# Designing an antibody against a DUF600 domain-containing protein

A phenylalanine in a helix near the end of the target chain lay against both chains of our starting antibody. That target was a DUF600 domain-containing protein from Pseudomonadota, and the binder was an Fv, a pair of variable domains.

Target sequence: MEEQLRILNELSRILHFSTEIAYNSAHLVYKFNPDEQWYSFSAWYEKNHQNYSPNNFDKISNEAQELCKELHNEMQAHTGGDWRKFVLTLNEKGEAKTQFIYDIQSCMDEFKDD

Starting design: VH: QVQLQESGPGLVKPSETLSLTCTVSGFSVSEANLHWVRQAPGKGLEWLGVISRSMTLAYNTPFTSRLTISVDTSKNQFSLKLSSVTAADTAVYYCARSRKRVFDHWGQGTLVTVSS VL: EIVLTQSPDFQSVTPKEKVTITCRASQSAGKNLHWYQQKPDQSPKLLIKHASELASGIPSRFSGSGSGTDFTLTINSLEAEDAATYYCQQQDRFPITFGQGTKLEIK

Folding the sequences together gives this model.
Amino acid sequence: MEEQLRILNELSRILHFSTEIAYNSAHLVYKFNPDEQWYSFSAWYEKNHQNYSPNNFDKISNEAQELCKELHNEMQAHTGGDWRKFVLTLNEKGEAKTQFIYDIQSCMDEFKDD
Amino acid sequence: QVQLQESGPGLVKPSETLSLTCTVSGFSVSEANLHWVRQAPGKGLEWLGVISRSMTLAYNTPFTSRLTISVDTSKNQFSLKLSSVTAADTAVYYCARSRKRVFDHWGQGTLVTVSS
Amino acid sequence: EIVLTQSPDFQSVTPKEKVTITCRASQSAGKNLHWYQQKPDQSPKLLIKHASELASGIPSRFSGSGSGTDFTLTINSLEAEDAATYYCQQQDRFPITFGQGTKLEIK
Repeated sequence: MEEQLRILNELSRILHFSTEIAYNSAHLVYKFNPDEQWYSFSAWYEKNHQNYSPNNFDKISNEAQELCKELHNEMQAHTGGDWRKFVLTLNEKGEAKTQFIYDIQSCMDEFKDD
Repeated sequence: QVQLQESGPGLVKPSETLSLTCTVSGFSVSEANLHWVRQAPGKGLEWLGVISRSMTLAYNTPFTSRLTISVDTSKNQFSLKLSSVTAADTAVYYCARSRKRVFDHWGQGTLVTVSS
Repeated sequence: EIVLTQSPDFQSVTPKEKVTITCRASQSAGKNLHWYQQKPDQSPKLLIKHASELASGIPSRFSGSGSGTDFTLTINSLEAEDAATYYCQQQDRFPITFGQGTKLEIK
């Protein structure tokens, strides 16, 4: 769908331009569990096995989360995709890779502090 | 010693955005999971959301369209914005730290009243 | 969502007596169930963590037990300062939820 590609291109642009790090990879993850009533969002950049946050996390989290919600609505309404997790990865060349996961999600591992 | 302190306007008009800041000392905001919890007058406690050490967010579903949690590591602060407020959002708002899946430290709380 | 139901909602208690408050979870919370004390106009204070571990600085008259779905907070030999509202809270899974509270008053 044209709208799906527009959303994915905008997400890629936001993720790429939300850092000054010359990253090896950039990552955006959006997931939710409607039965457990939560949504989760994360974005980070990897350089030399170290993780870095976006320059303006507030801006990326607001803009990107709305686009991820729109992407899910668009895919569910027009392509039959009712996924629970979306992963966007950019490489050093700015090439985008997308993954859609349909399995029931948990986010507790992201909040471990062992 | 670990301390959390909420700050922000005590009065917000309906339909506007409630904005609060939690200032943290005794640890870095980047070292812990940081939460917002509220309590309407005479009512129980309600979890709003969390930001992790790795900048992962999770929100309670009723709030996902209105709630933004953010962090400012340079000021050792994290923040709450709740848009389109109504009288139902009148509450004491707490920031809290969790470690090993328990709230071990709370701010003192700040009352926010939504009224014309 | 794990719903936490406390019992009783309210209890008026004579000093030096034993008090038992229960918290029932709609699904297993494992041992990620905690107890807080809240006095009027104060923030919650951690009493018991991970079902049974006494938090730092909390008097030994407080104890907790249980795992899974059934949890108990016990106050042995109640003191006047224990008049407060008590909440159980789970953090086994999101959303994080609290019990509705149990208010203790001193006769």

Every structure and every effect on binding described here came from computation, not experiment. Numbering runs sequentially along each chain, and residues belong to the target unless labelled heavy-chain or light-chain.

Our phenylalanine, F111, formed a hydrophobic patch with W38, C107 and M108. Nearby, heavy-chain CDR-H2 paired its backbone with the target strand carrying Y39 and F41. Each step made replacements in the current lead, the best design so far, and was judged against it.

Step 1. Light-chain P95S replaced a CDR-L3 proline that rested on E36 and Q37. It was predicted to weaken binding and was dropped. No reliable model of the complex emerged to explain why.

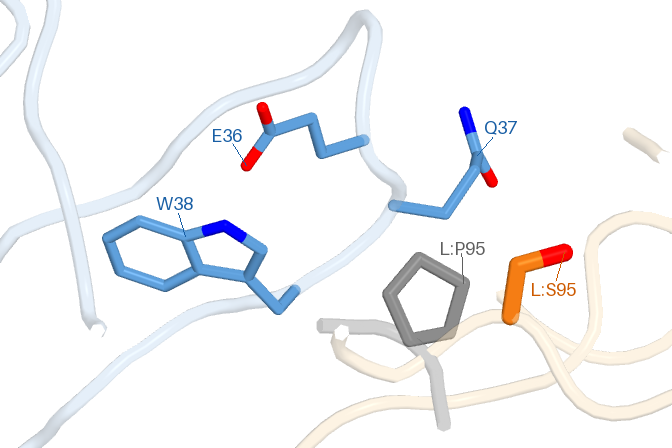
Light-chain P95S is shown near E36, Q37 and W38, with the old side chain gray, the new one orange and target residues blue. Here and below, any dashes link polar atoms that lie close in one sampled model; some don't hold up in repeat predictions, and the text doesn't count them.

Step 2. Heavy-chain R53W/T56L changed two CDR-H2 residues. The arginine had touched D113 and hydrogen-bonded to the K112 backbone, while the threonine lay against S42, E110 and F111. The pair was predicted to diminish binding. Its placement was uncertain, and neither replacement could be blamed alone.

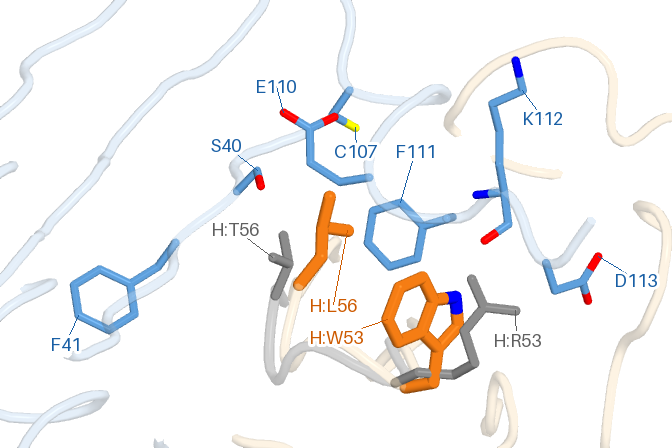
Heavy-chain R53W/T56L is overlaid on the earlier pose near E110, F111, K112 and D113.

Step 3. Light-chain Q91F replaced a CDR-L3 glutamine that only grazed M108. This was predicted to strengthen binding, and it became the current lead. The ring packed against M108 and F111, probably covering these nonpolar side chains better than an amide could. The antibody also shifted, giving heavy-chain S52 a hydrogen bond to E110 and heavy-chain T56 one to S40, while others were lost.

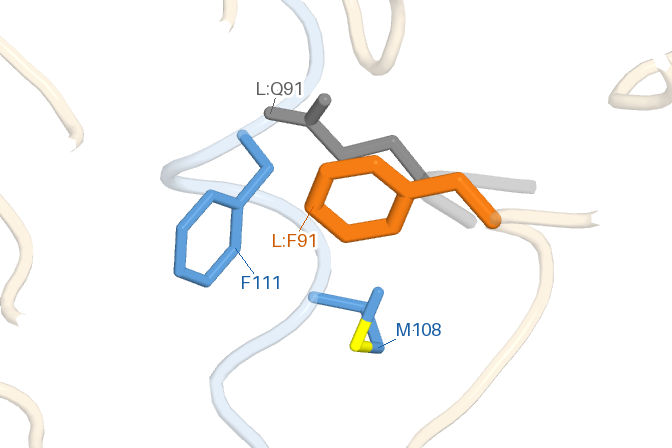
Light-chain Q91F appears with M108 and F111.

Step 4. Next came heavy-chain T56S/Y59L. The threonine had packed against W38, S40 and C107 and hydrogen-bonded to S40 and E110; the tyrosine brushed Q37 and Y39. Binding was predicted to weaken. In a shifted pose, the leucine paired backbones with Y39, but the serine kept only the E110 bond. Losing the threonine's methyl group may have cost useful packing.

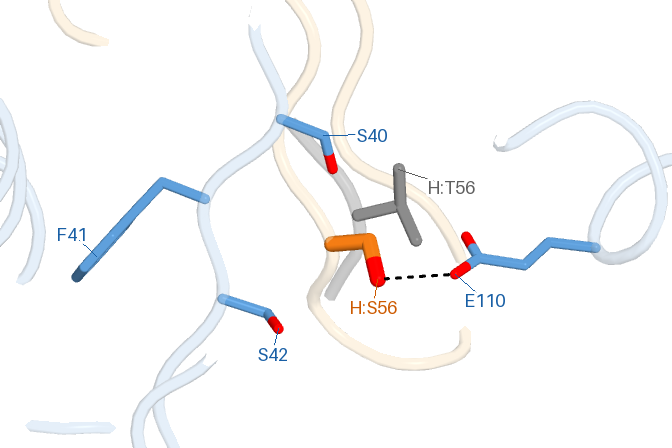
Heavy-chain T56S is shown near S40 and E110, with the old binder overlaid on the new pose.

Step 5. Heavy-chain L57F enlarged a residue that leaned on Y39 and paired with its backbone. Predicted binding hardly moved, so the leucine stayed. The phenylalanine made the same contacts, apparently gaining nothing from its extra bulk.

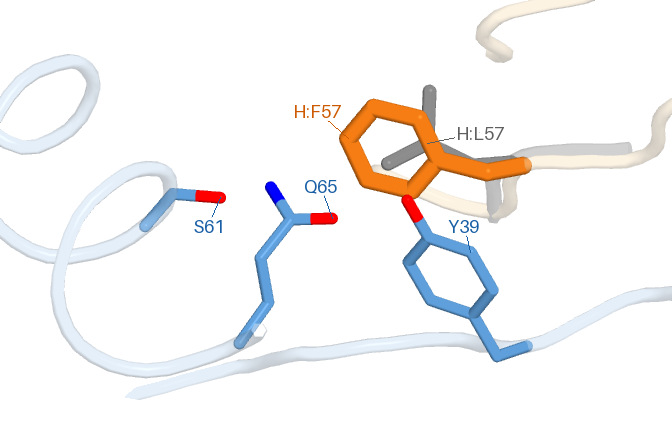
Heavy-chain L57F is drawn with Y39, S61 and Q65.

Step 6. Heavy-chain T56D/Y59L revisited the threonine among W38, S40, C107 and E110, and the tyrosine skimming Q37 and Y39. This combination was predicted to diminish binding sharply, and it gave no dependable pose. It differed from step 4 only by aspartate in place of serine, suggesting that negative charge was unwelcome beside E110.

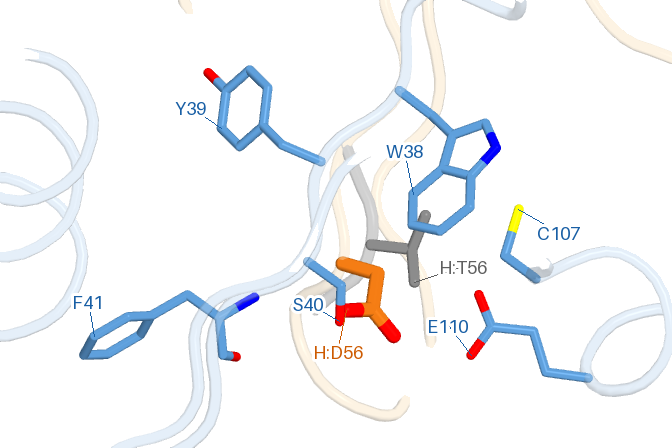
Heavy-chain T56D is overlaid on the earlier pose near W38, S40, C107 and E110.

Step 7. Heavy-chain Y59L/K100I changed that same tyrosine and a CDR-H3 lysine lightly touching F111, K112 and D114. Binding was predicted to stay about level, and the current lead stood. The leucine paired backbones with Q37, the isoleucine remained peripheral, and heavy-chain R101 lost a hydrogen bond to M108. This tolerance pointed to heavy-chain position 56 as the likelier trouble in steps 4 and 6.

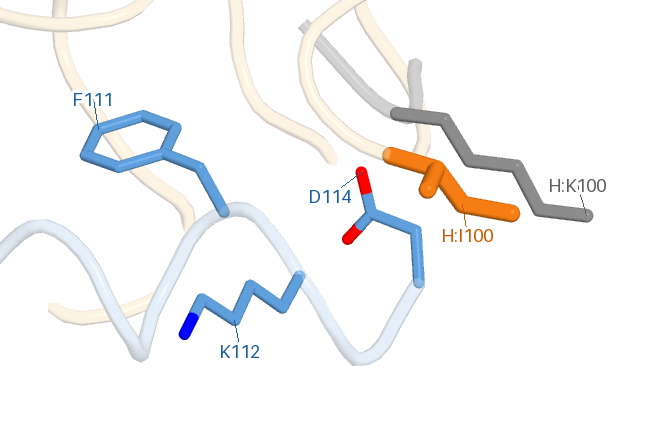
Heavy-chain K100I appears beside F111, K112 and D114.

Step 8. Heavy-chain R53K/M55E came with light-chain N32Y/S52T. The arginine had grazed D113 and D114, the methionine paired backbones with F41 and touched F57, and neither light-chain residue had lasting target contact. Predicted binding was essentially unchanged, and none was kept. The glutamate preserved the methionine's contacts and the lysine formed a salt bridge with D113, perhaps offset by heavy-chain R101 losing its M108 bond.

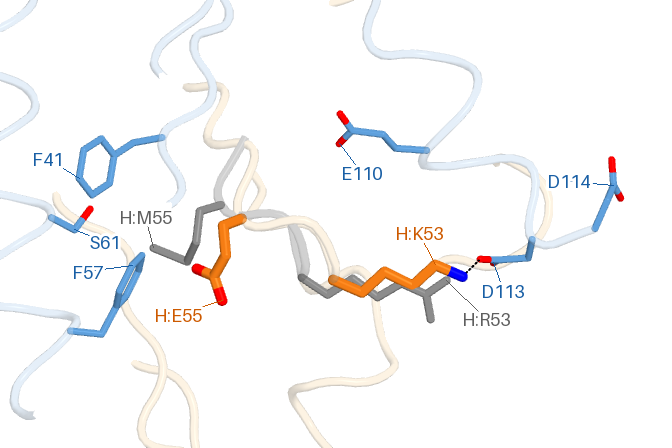
Heavy-chain R53K/M55E is shown with F41, F57, D113 and D114.

Step 9. Heavy-chain T56R/Y59I was joined by light-chain D92R/R93E. The threonine had nestled against W38, S40 and C107, the tyrosine brushed Q37 and Y39, and both light-chain residues just reached M108. The set was predicted to weaken binding greatly and could not be placed reliably. Arginine may have crowded the threonine's niche, though four replacements obscured the cause.

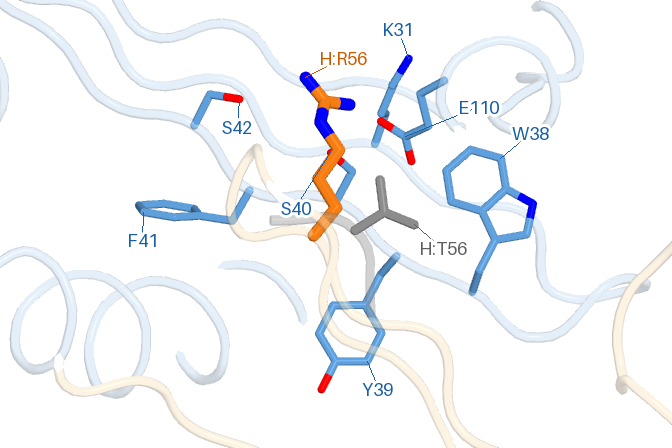
Heavy-chain T56R is overlaid on the earlier pose near K31, W38, S40 and E110.

Step 10. Light-chain D92E lengthened an acidic residue at the fringe of M108. It made little predicted difference to binding and was set aside. The glutamate remained just as marginal, which probably explained the indifference.

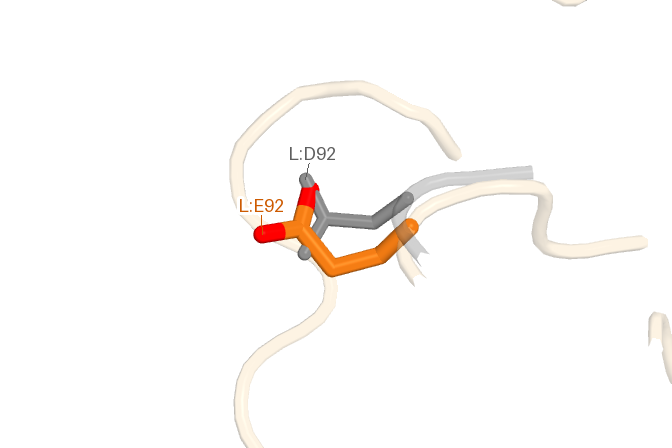
Light-chain D92E is shown with no target residue close enough to draw.

Step 11. Heavy-chain T56I exchanged the hydroxyl that bonded to S40 and E110 for hydrocarbon, at a residue also touching W38 and C107. This was predicted to boost binding greatly, giving a new current lead. Isoleucine packed against W38, C107 and F111, while the backbone of heavy-chain M55 picked up a bond to S40. Keeping threonine's branched shape with more nonpolar surface likely suited this patch.

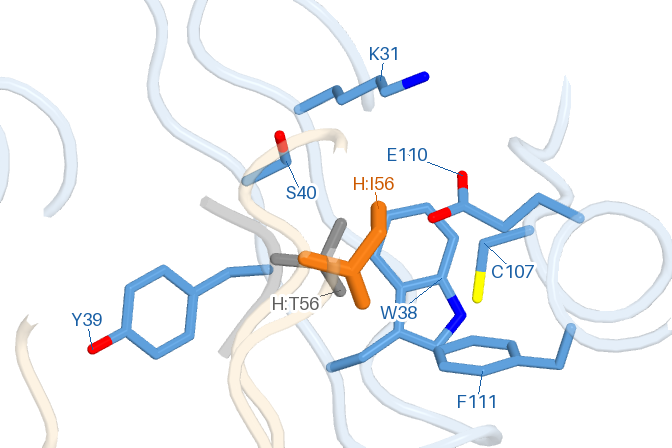
Heavy-chain T56I is drawn among W38, S40, C107 and F111.

Step 12. Heavy-chain R53K/L57Y/A58Y accompanied light-chain F94L. The arginine had bonded to the E110 backbone, the leucine engaged Y39, the alanine touched W38, and the phenylalanine covered W38, M108 and F111. Together they were predicted to strengthen binding, and all four were carried forward. In a shifted pose, heavy-chain Y58 hydrogen-bonded to K31 and spread over W38, S40, C107, E110 and F111, while heavy-chain I56 left W38. Heavy-chain K53 formed a salt bridge with D114, heavy-chain Y57 met S40 and F57, and light-chain L94 touched W38, C107 and F111. Filling the space around the alanine plausibly helped, but this step did not isolate it.

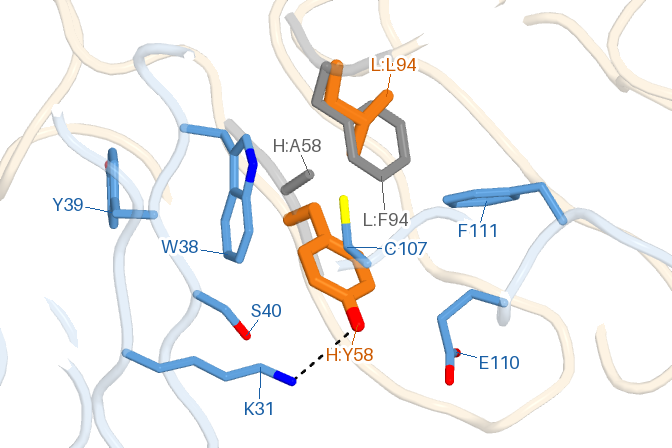
Heavy-chain A58Y and light-chain F94L appear near K31, W38 and F111, with the old binder overlaid on the new pose.

Step 13. Heavy-chain N33R/S54L/Y59I/R101W spanned all three heavy-chain loops. The old residues had, respectively, touched F111, grazed E110, paired with Y39 and rested on M108. Binding was predicted to diminish steeply. No trustworthy pose resulted, so crowding around the target helix remained only a guess.

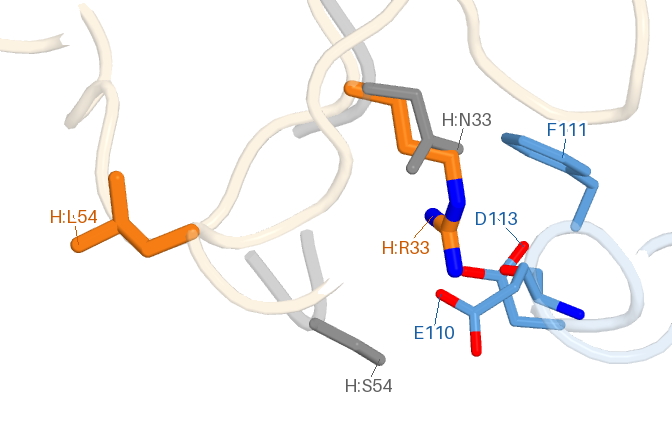
Heavy-chain N33R/S54L is overlaid on the earlier pose near E110, F111 and D113.

Step 14. Heavy-chain R99K was paired with light-chain P95S. The arginine had scarcely reached D114, and the proline by then only skimmed E36 and Q37. The pair was predicted to boost binding and entered the current lead. The lysine made no lasting contact, but the serine hydrogen-bonded to the backbones of E36 and Q37, and light-chain E1 and R93 gained packing there. Unlike proline, serine can donate hydrogen bonds. Since it had fared worse alone in step 1, any benefit presumably depended on the intervening changes or the accompanying lysine.

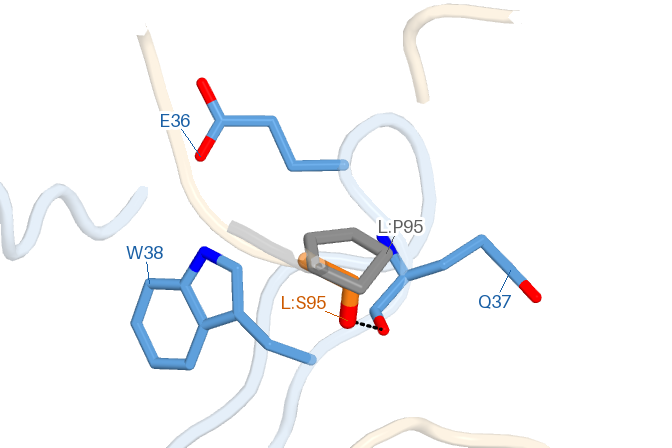
Light-chain P95S is shown beside E36, Q37 and W38.

Step 15. Light-chain S95R replaced that serine, bonded to E36 and Q37. Predicted binding held about steady, and the serine was retained. Arginine kept the E36 backbone pairing and traded the Q37 bond for packing, suggesting some freedom in the side chain here.

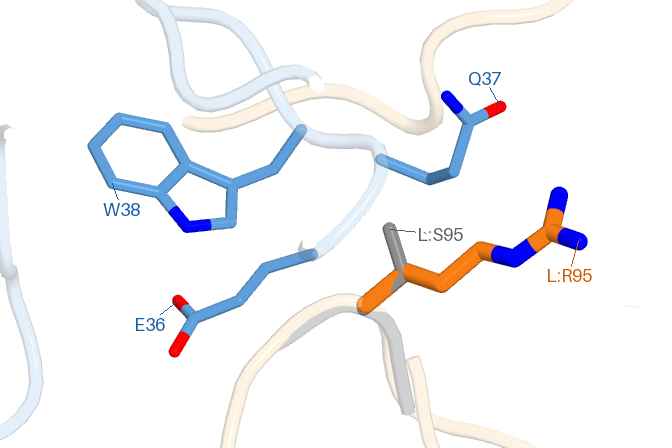
Light-chain S95R appears with E36, Q37 and W38.

Step 16. Heavy-chain I56M/Y59G changed an isoleucine by then resting on E110 and a tyrosine that met Y39 through both packing and backbone pairing. Binding was predicted to remain much the same, so neither was adopted. Methionine still touched E110, and glycine kept the backbone bond. Heavy-chain Y57 gained contacts with Y39, possibly compensating for the missing ring.

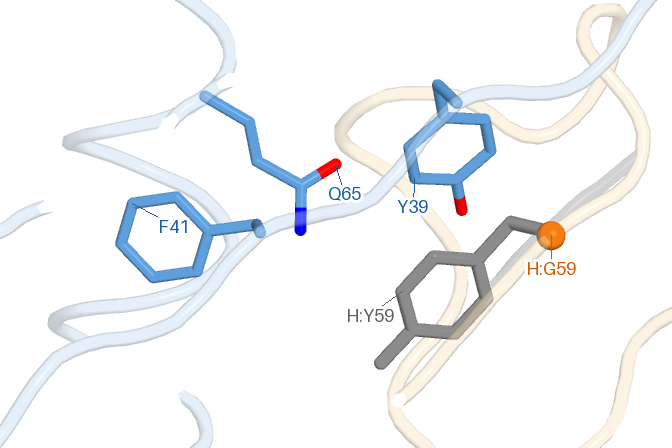
Heavy-chain Y59G is drawn near Y39, F41 and Q65.

Step 17. Heavy-chain Y58N replaced the tyrosine that lay against K31, W38, S40, C107 and F111 and hydrogen-bonded to E110. This was predicted to weaken binding severely, with no convincing pose, and the tyrosine stayed. A small polar amide probably could not fill the ring's space.

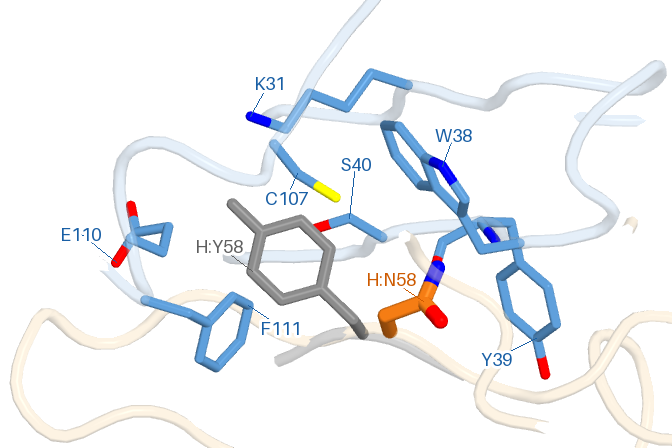
Heavy-chain Y58N is overlaid on the earlier pose near K31, W38, E110 and F111.

The best design was therefore the one from step 14, carrying heavy-chain R53K/T56I/L57Y/A58Y/R99K and light-chain Q91F/F94L/P95S. Its interface was modelled with confidence, and it was predicted to bind far more strongly than the start.

Final design: VH: QVQLQESGPGLVKPSETLSLTCTVSGFSVSEANLHWVRQAPGKGLEWLGVISKSMIYYYNTPFTSRLTISVDTSKNQFSLKLSSVTAADTAVYYCARSKKRVFDHWGQGTLVTVSS VL: EIVLTQSPDFQSVTPKEKVTITCRASQSAGKNLHWYQQKPDQSPKLLIKHASELASGIPSRFSGSGSGTDFTLTINSLEAEDAATYYCQQFDRLSITFGQGTKLEIK

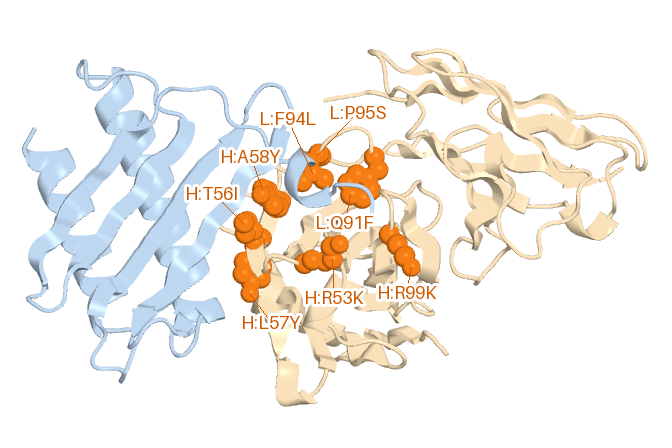
The final complex shows the target in pale blue, the binder in pale orange and the side chains changed from the start as orange spheres.

So what did this target want? The predictions favored nonpolar cover over W38, C107, M108 and F111, with tyrosine at heavy-chain 58, phenylalanine at light-chain 91 and a hydrophobic residue at light-chain 94. At heavy-chain 56 they favored isoleucine; methionine was later tolerated, although leucine fared worse in its one pairing. Around this core they favored backbone hydrogen bonds to the target stretch from D35 to S40, including those from heavy-chain 59 and, in the later pose, light-chain 95, where side chains could vary. They argued against shrinking heavy-chain 58 to a small polar residue and, on the evidence of combined replacements, against charge or serine at heavy-chain 56 and several bulky additions around the helix at once.